Reshaping a nanobody against a plasmid stabilization system protein

The surface this nanobody covers is a patch of hydrophobic strand residues, acidic loops and the C-terminal tail of its target, a plasmid stabilization system protein from Calycomorphotria hydatis.

Target sequence: MGRVRWTSAARQDLVDTLRYLAKENEQAARNFVNRLELKESIYTHQPDMGSFFPGLTDEIRYFVVSGYVVLYVTENDGIAIIRLVHGSRDIASLLS

Starting nanobody: QVQLQESGGGLVQAGDSLRLSCTTSGSISSFGGIGWFRQAPGEEREFGASINSRGNTYYADSVKGRFTISRDNAKNTVYLQMNSLKAEDTAVYYCAASELNIRRLEKLFKYWGQGTQVTVSS

The predicted pose of the binder on its target:
């Protein structure tokens, strides 16, 4: 059985992202959620598909949704999402 | 409320062995990663060793071959056996844990003990 967990930081990242997108375009926020849910399902069932993020340890993998990088670790029964950040940010510095 | 309590620190001579213990207030099997970080005076805290819920172990290069991490689920305790101690092993040793399956990245460890001093005189 596959599970997706979200850390407190990742949940806050999601809230902030959705708030930002909805301010620009409510349909953009809905599209983001739909794409995120699809990718969550894929990576929960195939956790090793995610690439390693340059500059982070090889325990952190990622996938991309609409220009946002979703950082996760593999779990015995799925994945745990640790951060969700815009791809323009210095992501390695967020975790060091 | 998760609490971690370290014990077993002290003053020893180079070449000696020492065993640290970390006892958890809840079931240790609920942690996906638990282990030890250390901080020497004036230095940043660094990863030492960790063990996951499946029993896989991970070590910093500086301690690999000398330190052994293990866990006893019945006692809710993680041990760090430190052999062939050197002066550069002098540090405060912190037990740290997460419910996530993590190995060594300090920022992912949510729960921390207060630390135990290990001093190795040469």
């Amino acid at each position: 059985m596959g599970r997706v967990r979200w850390t407190s930081a990742a949940r806050q990242d999601l809230v902030d992202t959705l708030r930002y997108l909805a301010k620009e375009n409510e349909q953009a926020a809905r599209n983001f959620v739909n794409r995120l849910e699809l990718k969550e399902s894929i990576y929960t069932h195939q956790p090793d598909m995610g690439s390693f993020f340059p500059g982070l340890t090889d325990e952190i993998r990622y996938f991309v949704v609409s220009g946002y990088v979703v950082l996760y670790v593999t779990e015995n029964d799925g994945i745990a999402i640790i951060r969700l950040v815009h791809g323009s940010r210095d992501i390695a510095s967020l975790l060091s | 409320q998760v609490q971690l309590q370290e014990s077993g620190g002290g003053l020893v001579q180079a070449g000696d062995s020492l065993r640290l213990s970390c006892t958890t207030s809840g079931s240790i099997s609920s942690f996906g990663g638990i282990g030890w970080f250390r901080q020497a005076p004036g230095e940043e805290r660094e990863f030492g060793a960790s063990i996951n819920s499946r029993g896989n172990t991970y070590y910093a290069d500086s301690v690999k071959g000398r330190f052994t991490i293990s866990r006893d689920n019945a006692k809710n305790t993680v041990y760090l056996q430190m052999n062939s101690l050197k002066a550069e092993d002098t540090a405060v040793y912190y037990c740290a844990a997460s419910e996530l399956n993590i190995r060594r990245l300090e920022k992912l460890f949510k729960y921390w003990g207060q630390g135990t001093q290990v001093t190795v005189s040469s």

The nanobody makes contact through its CDR3 loop, with help from CDR2. Numbering is sequential along each chain, not by an antibody scheme. Every swap is in the nanobody, and each mutant is built on and compared with the incumbent, the best design so far. All structures and outcomes here are computed predictions, untested by experiment.

The first mutant is p.Asn101Gln, in CDR3. Asn101 hydrogen-bonds to the backbone of target Thr74, and both packs against and bonds to Glu75. The swap is predicted to be severely damaging. No reliable complex emerges; perhaps the longer amide fits poorly in the loop as it stands.

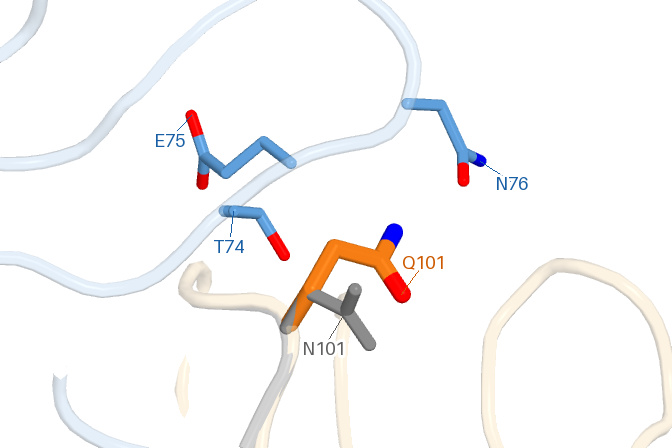
The p.Asn101Gln swap, old side chain gray and new orange, with target Thr74, Glu75 and Asn76 in blue. Throughout, dashed lines are the polar contacts of just the one model drawn; the text counts only contacts that most of the models share.

In p.Lys107Phe, the outgoing CDR3 lysine bonds to the backbone of target Leu94 and Ser96 and rests against Leu95 and Ser96. This is predicted to be very damaging, leaving no convincing binding mode. A phenyl ring cannot donate those hydrogen bonds, a likely cause.

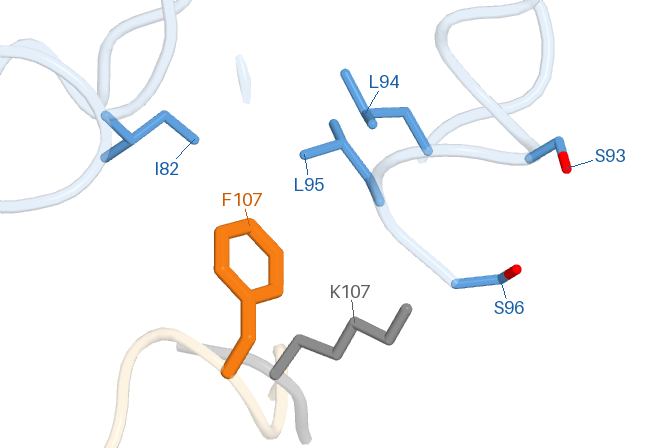
The p.Lys107Phe swap beside target Leu94, Leu95 and Ser96.

Next, p.Leu105Ser replaces a CDR3 leucine that lies against target Ile60 and Leu95 and bonds through its backbone to Glu59. It is predicted to be advantageous and becomes the incumbent. Serine keeps the backbone bond and adds hydrogen bonds to target Thr57 and Glu59, suggesting that a small hydroxyl suits this polar loop. Nanobody Leu100 and Leu108 now meet target Val73 and Ile60 respectively, and nanobody Arg103 gains a salt bridge to Glu59, while Lys107 largely releases the target's tail.

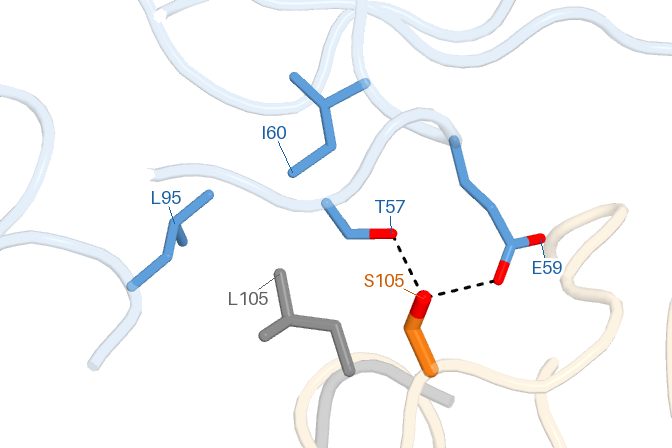
The p.Leu105Ser swap among target Thr57, Glu59, Ile60 and Leu95.

The neighboring swap, p.Arg104Tyr, changes a residue whose only contact is a backbone bond to target Glu59. It is predicted to be advantageous and is carried forward. Tyrosine retains that bond, lies against Glu59 and hydrogen-bonds to target Asp58. Engaging this side chain apparently outweighs the loss of nanobody Arg103's salt bridge to Asp58.

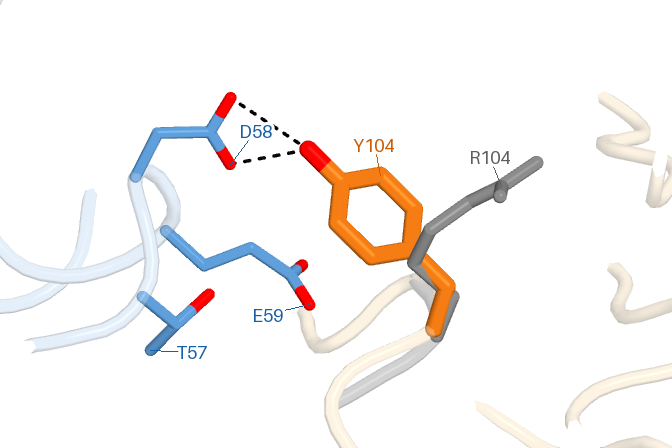
The p.Arg104Tyr swap with target Thr57, Asp58 and Glu59.

With p.Lys107Thr, the lysine being replaced now only grazes target Leu95 and Ser96. The swap is predicted to be tolerated, essentially neutral, and the incumbent stays. Threonine just brushes Leu95, and nanobody Leu108 picks up target Thr57. Position 107 seems to contribute little by now.

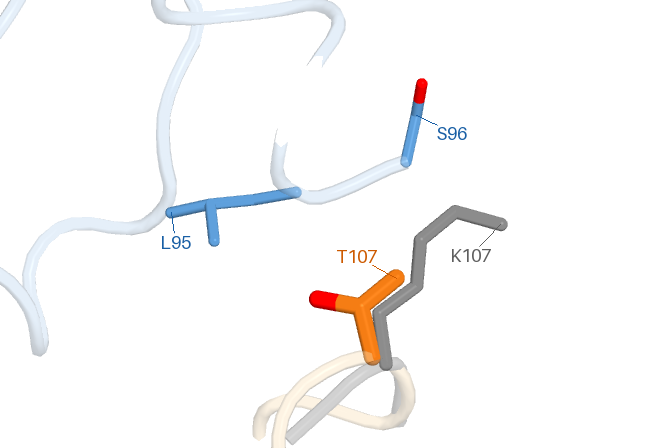
The p.Lys107Thr swap near target Leu95 and Ser96.

The mutant p.Arg103Trp + p.Tyr104Gly + p.Ser105Leu + p.Leu108Lys alters residues that together cover target Thr57 through Ile60. It is predicted to be severely damaging, and no dependable complex forms. It strips out a salt bridge, both hydroxyls and a hydrophobic contact at once, so no single swap can be blamed.

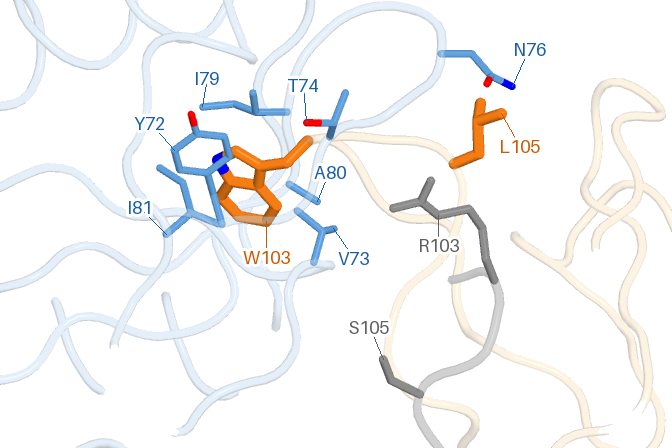
The p.Ser105Leu and p.Arg103Trp swaps overlaid on the incumbent's pose, with target residues including Val73, Thr74 and Ala80.

In p.Leu100Tyr + p.Ile102Val + p.Tyr104Gln + p.Lys107Val, the first two positions sit against target Val73, the tyrosine holds Asp58 and Glu59, and the lysine skims the tail. The combination is predicted to be highly damaging. Its placement is uncertain, though disturbing both the hydrophobic patch and the acidic loop is a plausible cause.

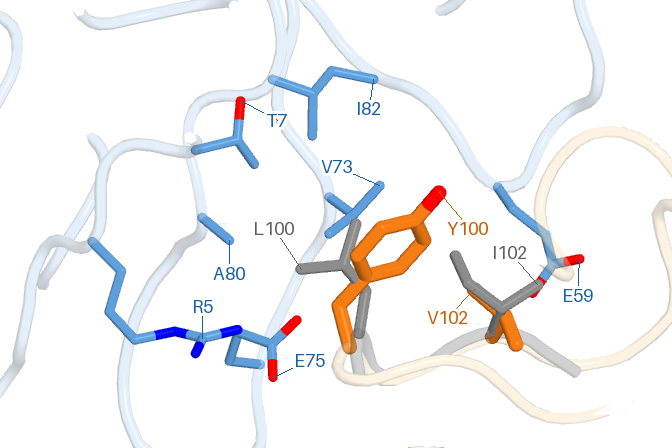
The p.Leu100Tyr and p.Ile102Val swaps on the incumbent's pose, near target Glu59, Val73 and Ile82.

The mutant p.Ser53Pro + p.Leu100Arg + p.Tyr104Leu + p.Ser105Thr changes a CDR2 serine bonded to target Asn76, plus CDR3 contacts with Val73 and Thr57 through Glu59. It is predicted to be very damaging, with no trustworthy bound structure. A charge beside Val73 or the lost hydroxyls at 53 and 104 could contribute.

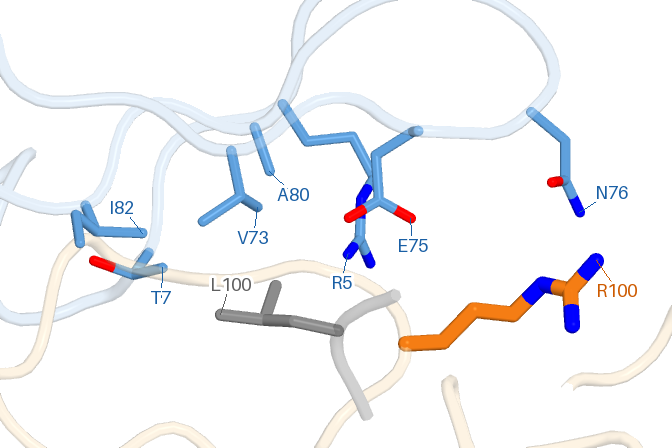
The p.Leu100Arg swap on the incumbent's pose, near target Arg5, Val73 and Ile82.

The single swap p.Arg103Phe removes an arginine that holds target Glu59 by a salt bridge, packing and a backbone bond. It is predicted to be damaging. Phenylalanine keeps only the backbone bond, and nanobody Ile102 shifts from target Val73 to Glu59. New contacts elsewhere with target Arg5 and Ile82 apparently cannot compensate.

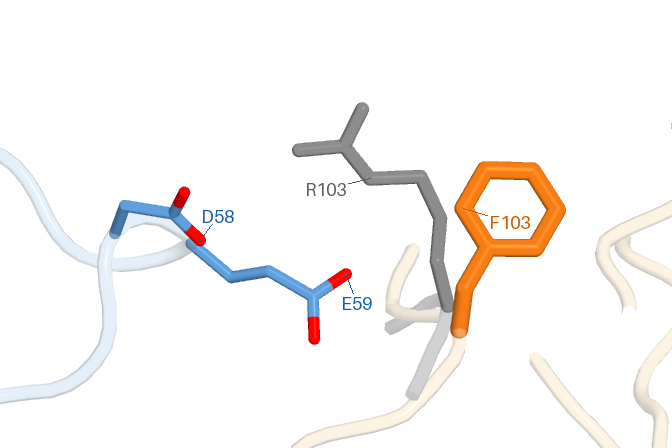
The p.Arg103Phe swap beside target Asp58 and Glu59.

In p.Arg54Asn + p.Leu100Thr + p.Asn101Val + p.Arg103Thr, the outgoing residues touch target Asn76, Val73, Thr74 and Glu75, and Glu59. The result is predicted to be severely damaging. No credible complex is available to explain it, but the smaller side chains may give up too many contacts together.

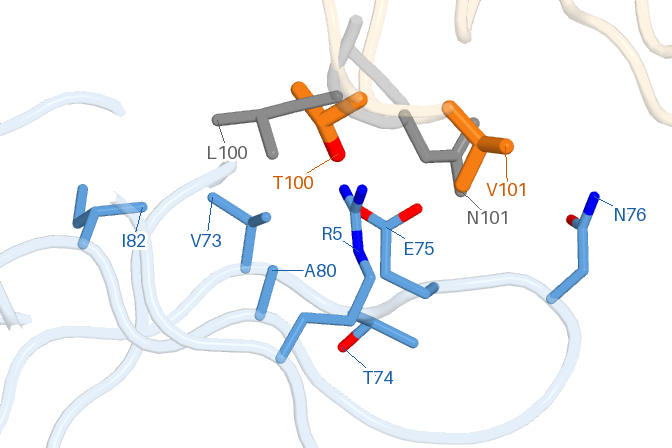
The p.Leu100Thr and p.Asn101Val swaps on the incumbent's pose, with target Val73, Thr74 and Glu75.

With p.Leu100Ile, the leucine resting on target Val73 gives way to its isomer. This is predicted to be damaging. Isoleucine still meets Val73 and adds target Ala80, but nanobody Ser53 loses its bond to target Asn76. Branching nearer the backbone may alter how the nanobody sits.

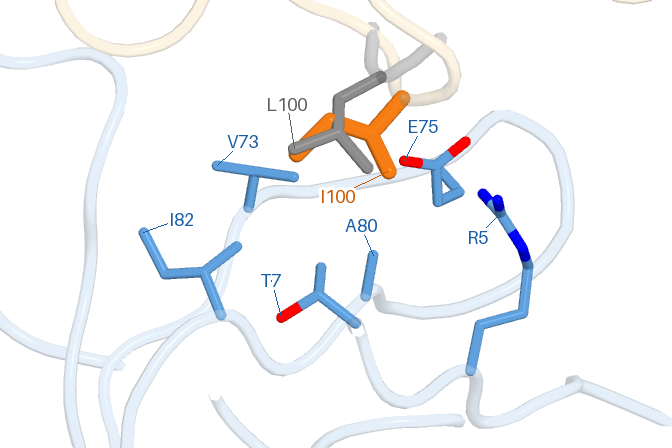
The p.Leu100Ile swap facing target Val73, Ala80 and Ile82.

Next comes p.Ser105Asn, at the serine that hydrogen-bonds to target Thr57 and Glu59. It is predicted to be highly damaging. Asparagine keeps the packing and backbone bond but loses both side-chain bonds, and nanobody Ile102 leaves target Val73. Gains elsewhere, including a restored salt bridge to target Asp58, do not rescue it, so hydroxyl geometry probably matters more than polarity alone.

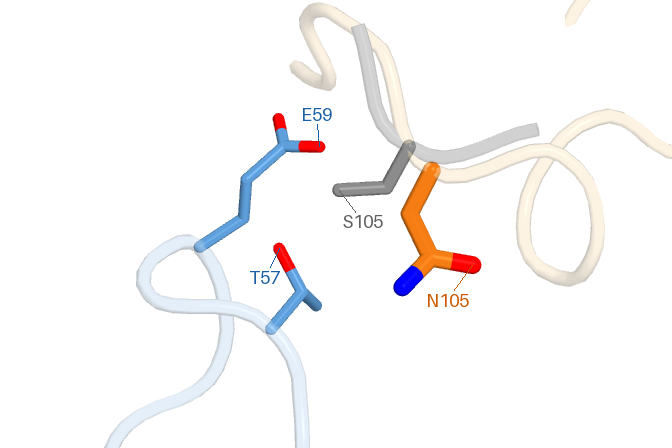
The p.Ser105Asn swap with target Thr57 and Glu59.

The mutant p.Ser53Arg + p.Leu100Ile + p.Arg103Lys + p.Ser105Thr changes contacts with target Asn76, Val73, Glu59 and Thr57. It is predicted to be damaging. Thr105 preserves serine's bonds and Ile100 again reaches target Ala80, but Lys103 makes no salt bridge, and Arg53 trades the Asn76 bond for a place near the positive target Arg5. Repulsion may contribute, though the effects cannot be separated.

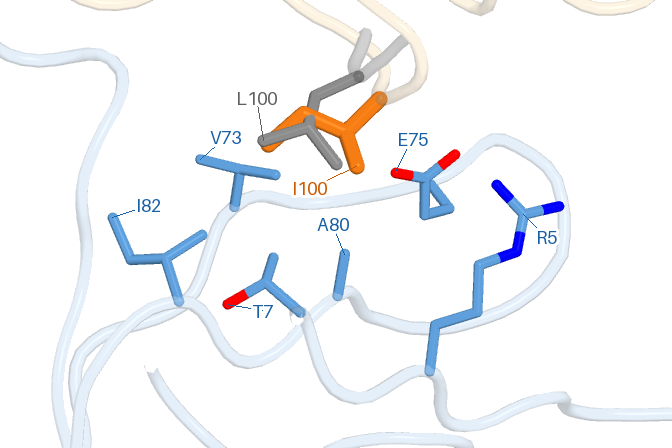
The p.Leu100Ile swap of this combination, with target Arg5, Val73 and Ala80.

In p.Arg103Trp, the arginine paired with target Glu59 is replaced on its own. The swap is predicted to be very damaging, and the nanobody finds no settled position. As with phenylalanine, an uncharged ring seems a poor partner for the carboxylate, and extra bulk may worsen the fit.

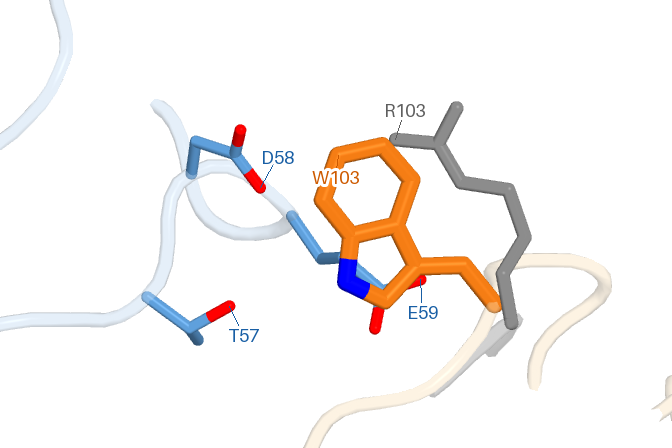
The p.Arg103Trp swap on the incumbent's pose, beside target Thr57, Asp58 and Glu59.

The swap p.Asn101Phe revisits the asparagine that contacts target Thr74 and Glu75. It is predicted to be damaging. The ring lies against Glu75 and Asn76, but the Thr74 bond disappears, as does nanobody Ser53's bond to Asn76. Packing appears to be an inadequate substitute for hydrogen bonding here.

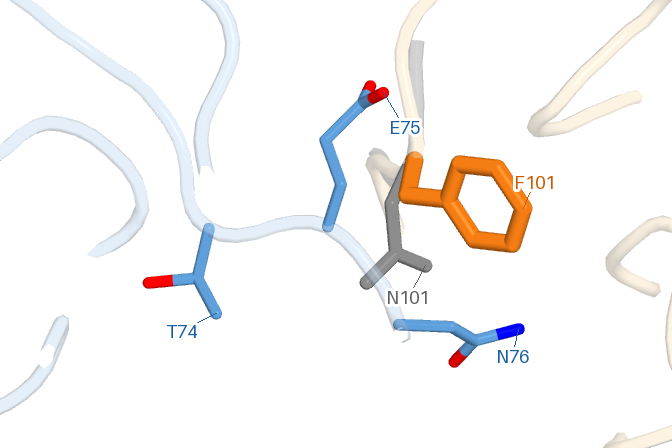
The p.Asn101Phe swap with target Thr74, Glu75 and Asn76.

The mutant p.Gly33Ala + p.Asn56Ser + p.Asn101Gln + p.Lys107Thr changes a CDR1 and a CDR2 residue without lasting target contacts, the asparagine on Thr74 and Glu75, and the lysine near the tail. It is predicted to be advantageous, and all four swaps enter the incumbent. Gln101 keeps the Glu75 contacts, packs against target Asn76 and bonds to its backbone instead of Thr74's. Ala33 makes no consistent contact, while Ser56 and Thr107 only graze the target.

Nanobody Asn52 replaces Ser53 as a partner for Asn76, and nanobody Glu99 and Leu100 reach target Arg5 and Ile82. Because glutamine fared badly in the starting design, its value seems to depend on the accompanying or earlier swaps.

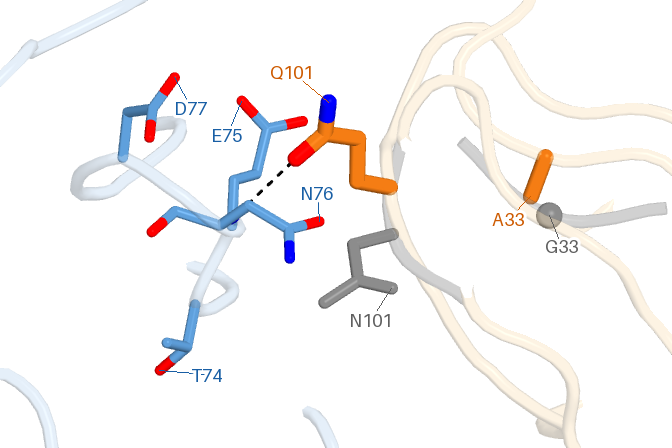
The p.Asn101Gln and p.Gly33Ala swaps, with target Thr74 through Asp77.

The reversion p.Gln101Asn isolates the glutamine lying against target Glu75 and Asn76. It is predicted to be damaging. Asparagine still hydrogen-bonds to Asn76, but no longer packs against it or reaches its backbone, and nanobody Asn52 loses its bond. In this setting, the longer amide probably fits better.

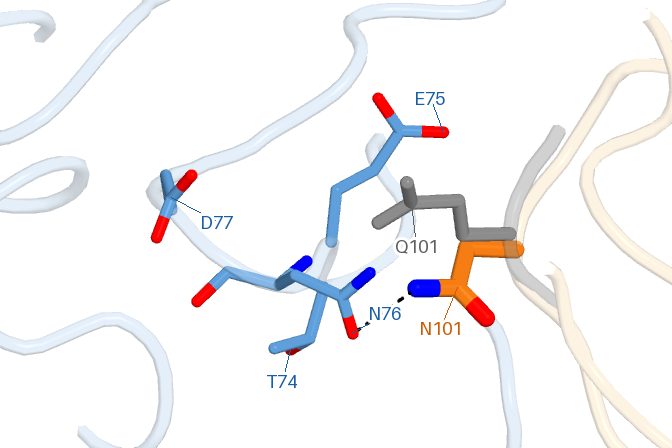
The p.Gln101Asn swap beside target Thr74 through Asp77.

With p.Tyr104Phe, the hydroxyl is removed from a tyrosine that bonds to target Asp58 and rests on Asp58 and Glu59. This is predicted to be damaging. The ring keeps Glu59 but loses Asp58, and contacts elsewhere with target Ile82 and Thr57 lapse. The hydroxyl likely helps anchor the loop.

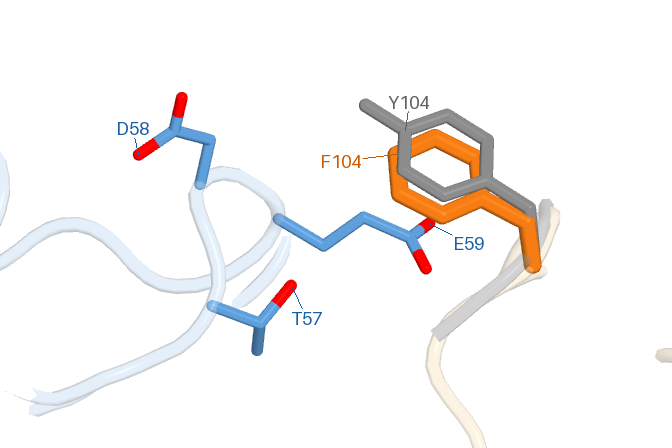
The p.Tyr104Phe swap with target Thr57, Asp58 and Glu59.

The swap p.Gln101Tyr replaces the glutamine bonded to target Glu75 and Asn76. It is predicted to be damaging. Tyrosine touches both but bonds to neither. Nanobody Asn52, Arg54 and Ile102 also lose contacts with target Asn76, Asp77 and Val73 respectively, suggesting that the ring displaces its neighbors.

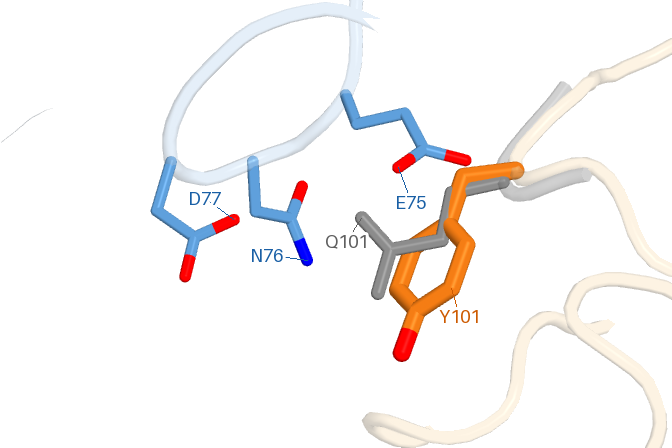
The p.Gln101Tyr swap near target Glu75, Asn76 and Asp77.

The best design overall is p.Gly33Ala + p.Asn56Ser + p.Asn101Gln + p.Arg104Tyr + p.Leu105Ser + p.Lys107Thr. Relative to the start, this set is predicted to be strongly advantageous, with a confidently modelled interface.

Final nanobody: QVQLQESGGGLVQAGDSLRLSCTTSGSISSFGAIGWFRQAPGEEREFGASINSRGSTYYADSVKGRFTISRDNAKNTVYLQMNSLKAEDTAVYYCAASELQIRYSETLFKYWGQGTQVTVSS

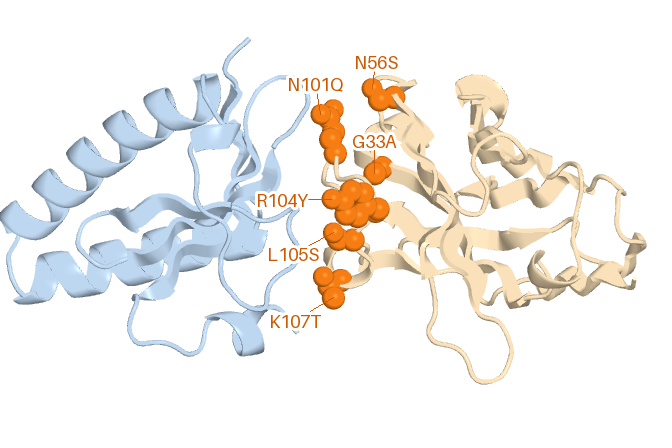
The final complex, target pale blue and nanobody pale orange, with side chains that differ from the start as orange spheres.

Against this target, the predictions favor an interface carried by CDR3 positions 100 to 105. The target's acidic loop around Asp58 and Glu59 is best met by arginine at 103 for a salt bridge, tyrosine at 104 for its ring and hydroxyl, and a small hydroxyl side chain at 105, all three also bonding to Glu59 through their backbones. Aliphatic Leu100, Ile102 and Leu108 cover target Val73, Ile82 and Ile60. Position 101 favors an amide against target Glu75 and Asn76, glutamine in the final setting, supported by CDR2 Asn52 and Arg54 on target Asn76 and Asp77.

The predictions disfavor aromatic rings at 101 and 103, isoleucine at 100, asparagine at 105, loss of the hydroxyl at 104 and possibly positive charge near target Arg5. Holding the target's tail appears dispensable once Ser105 is in place.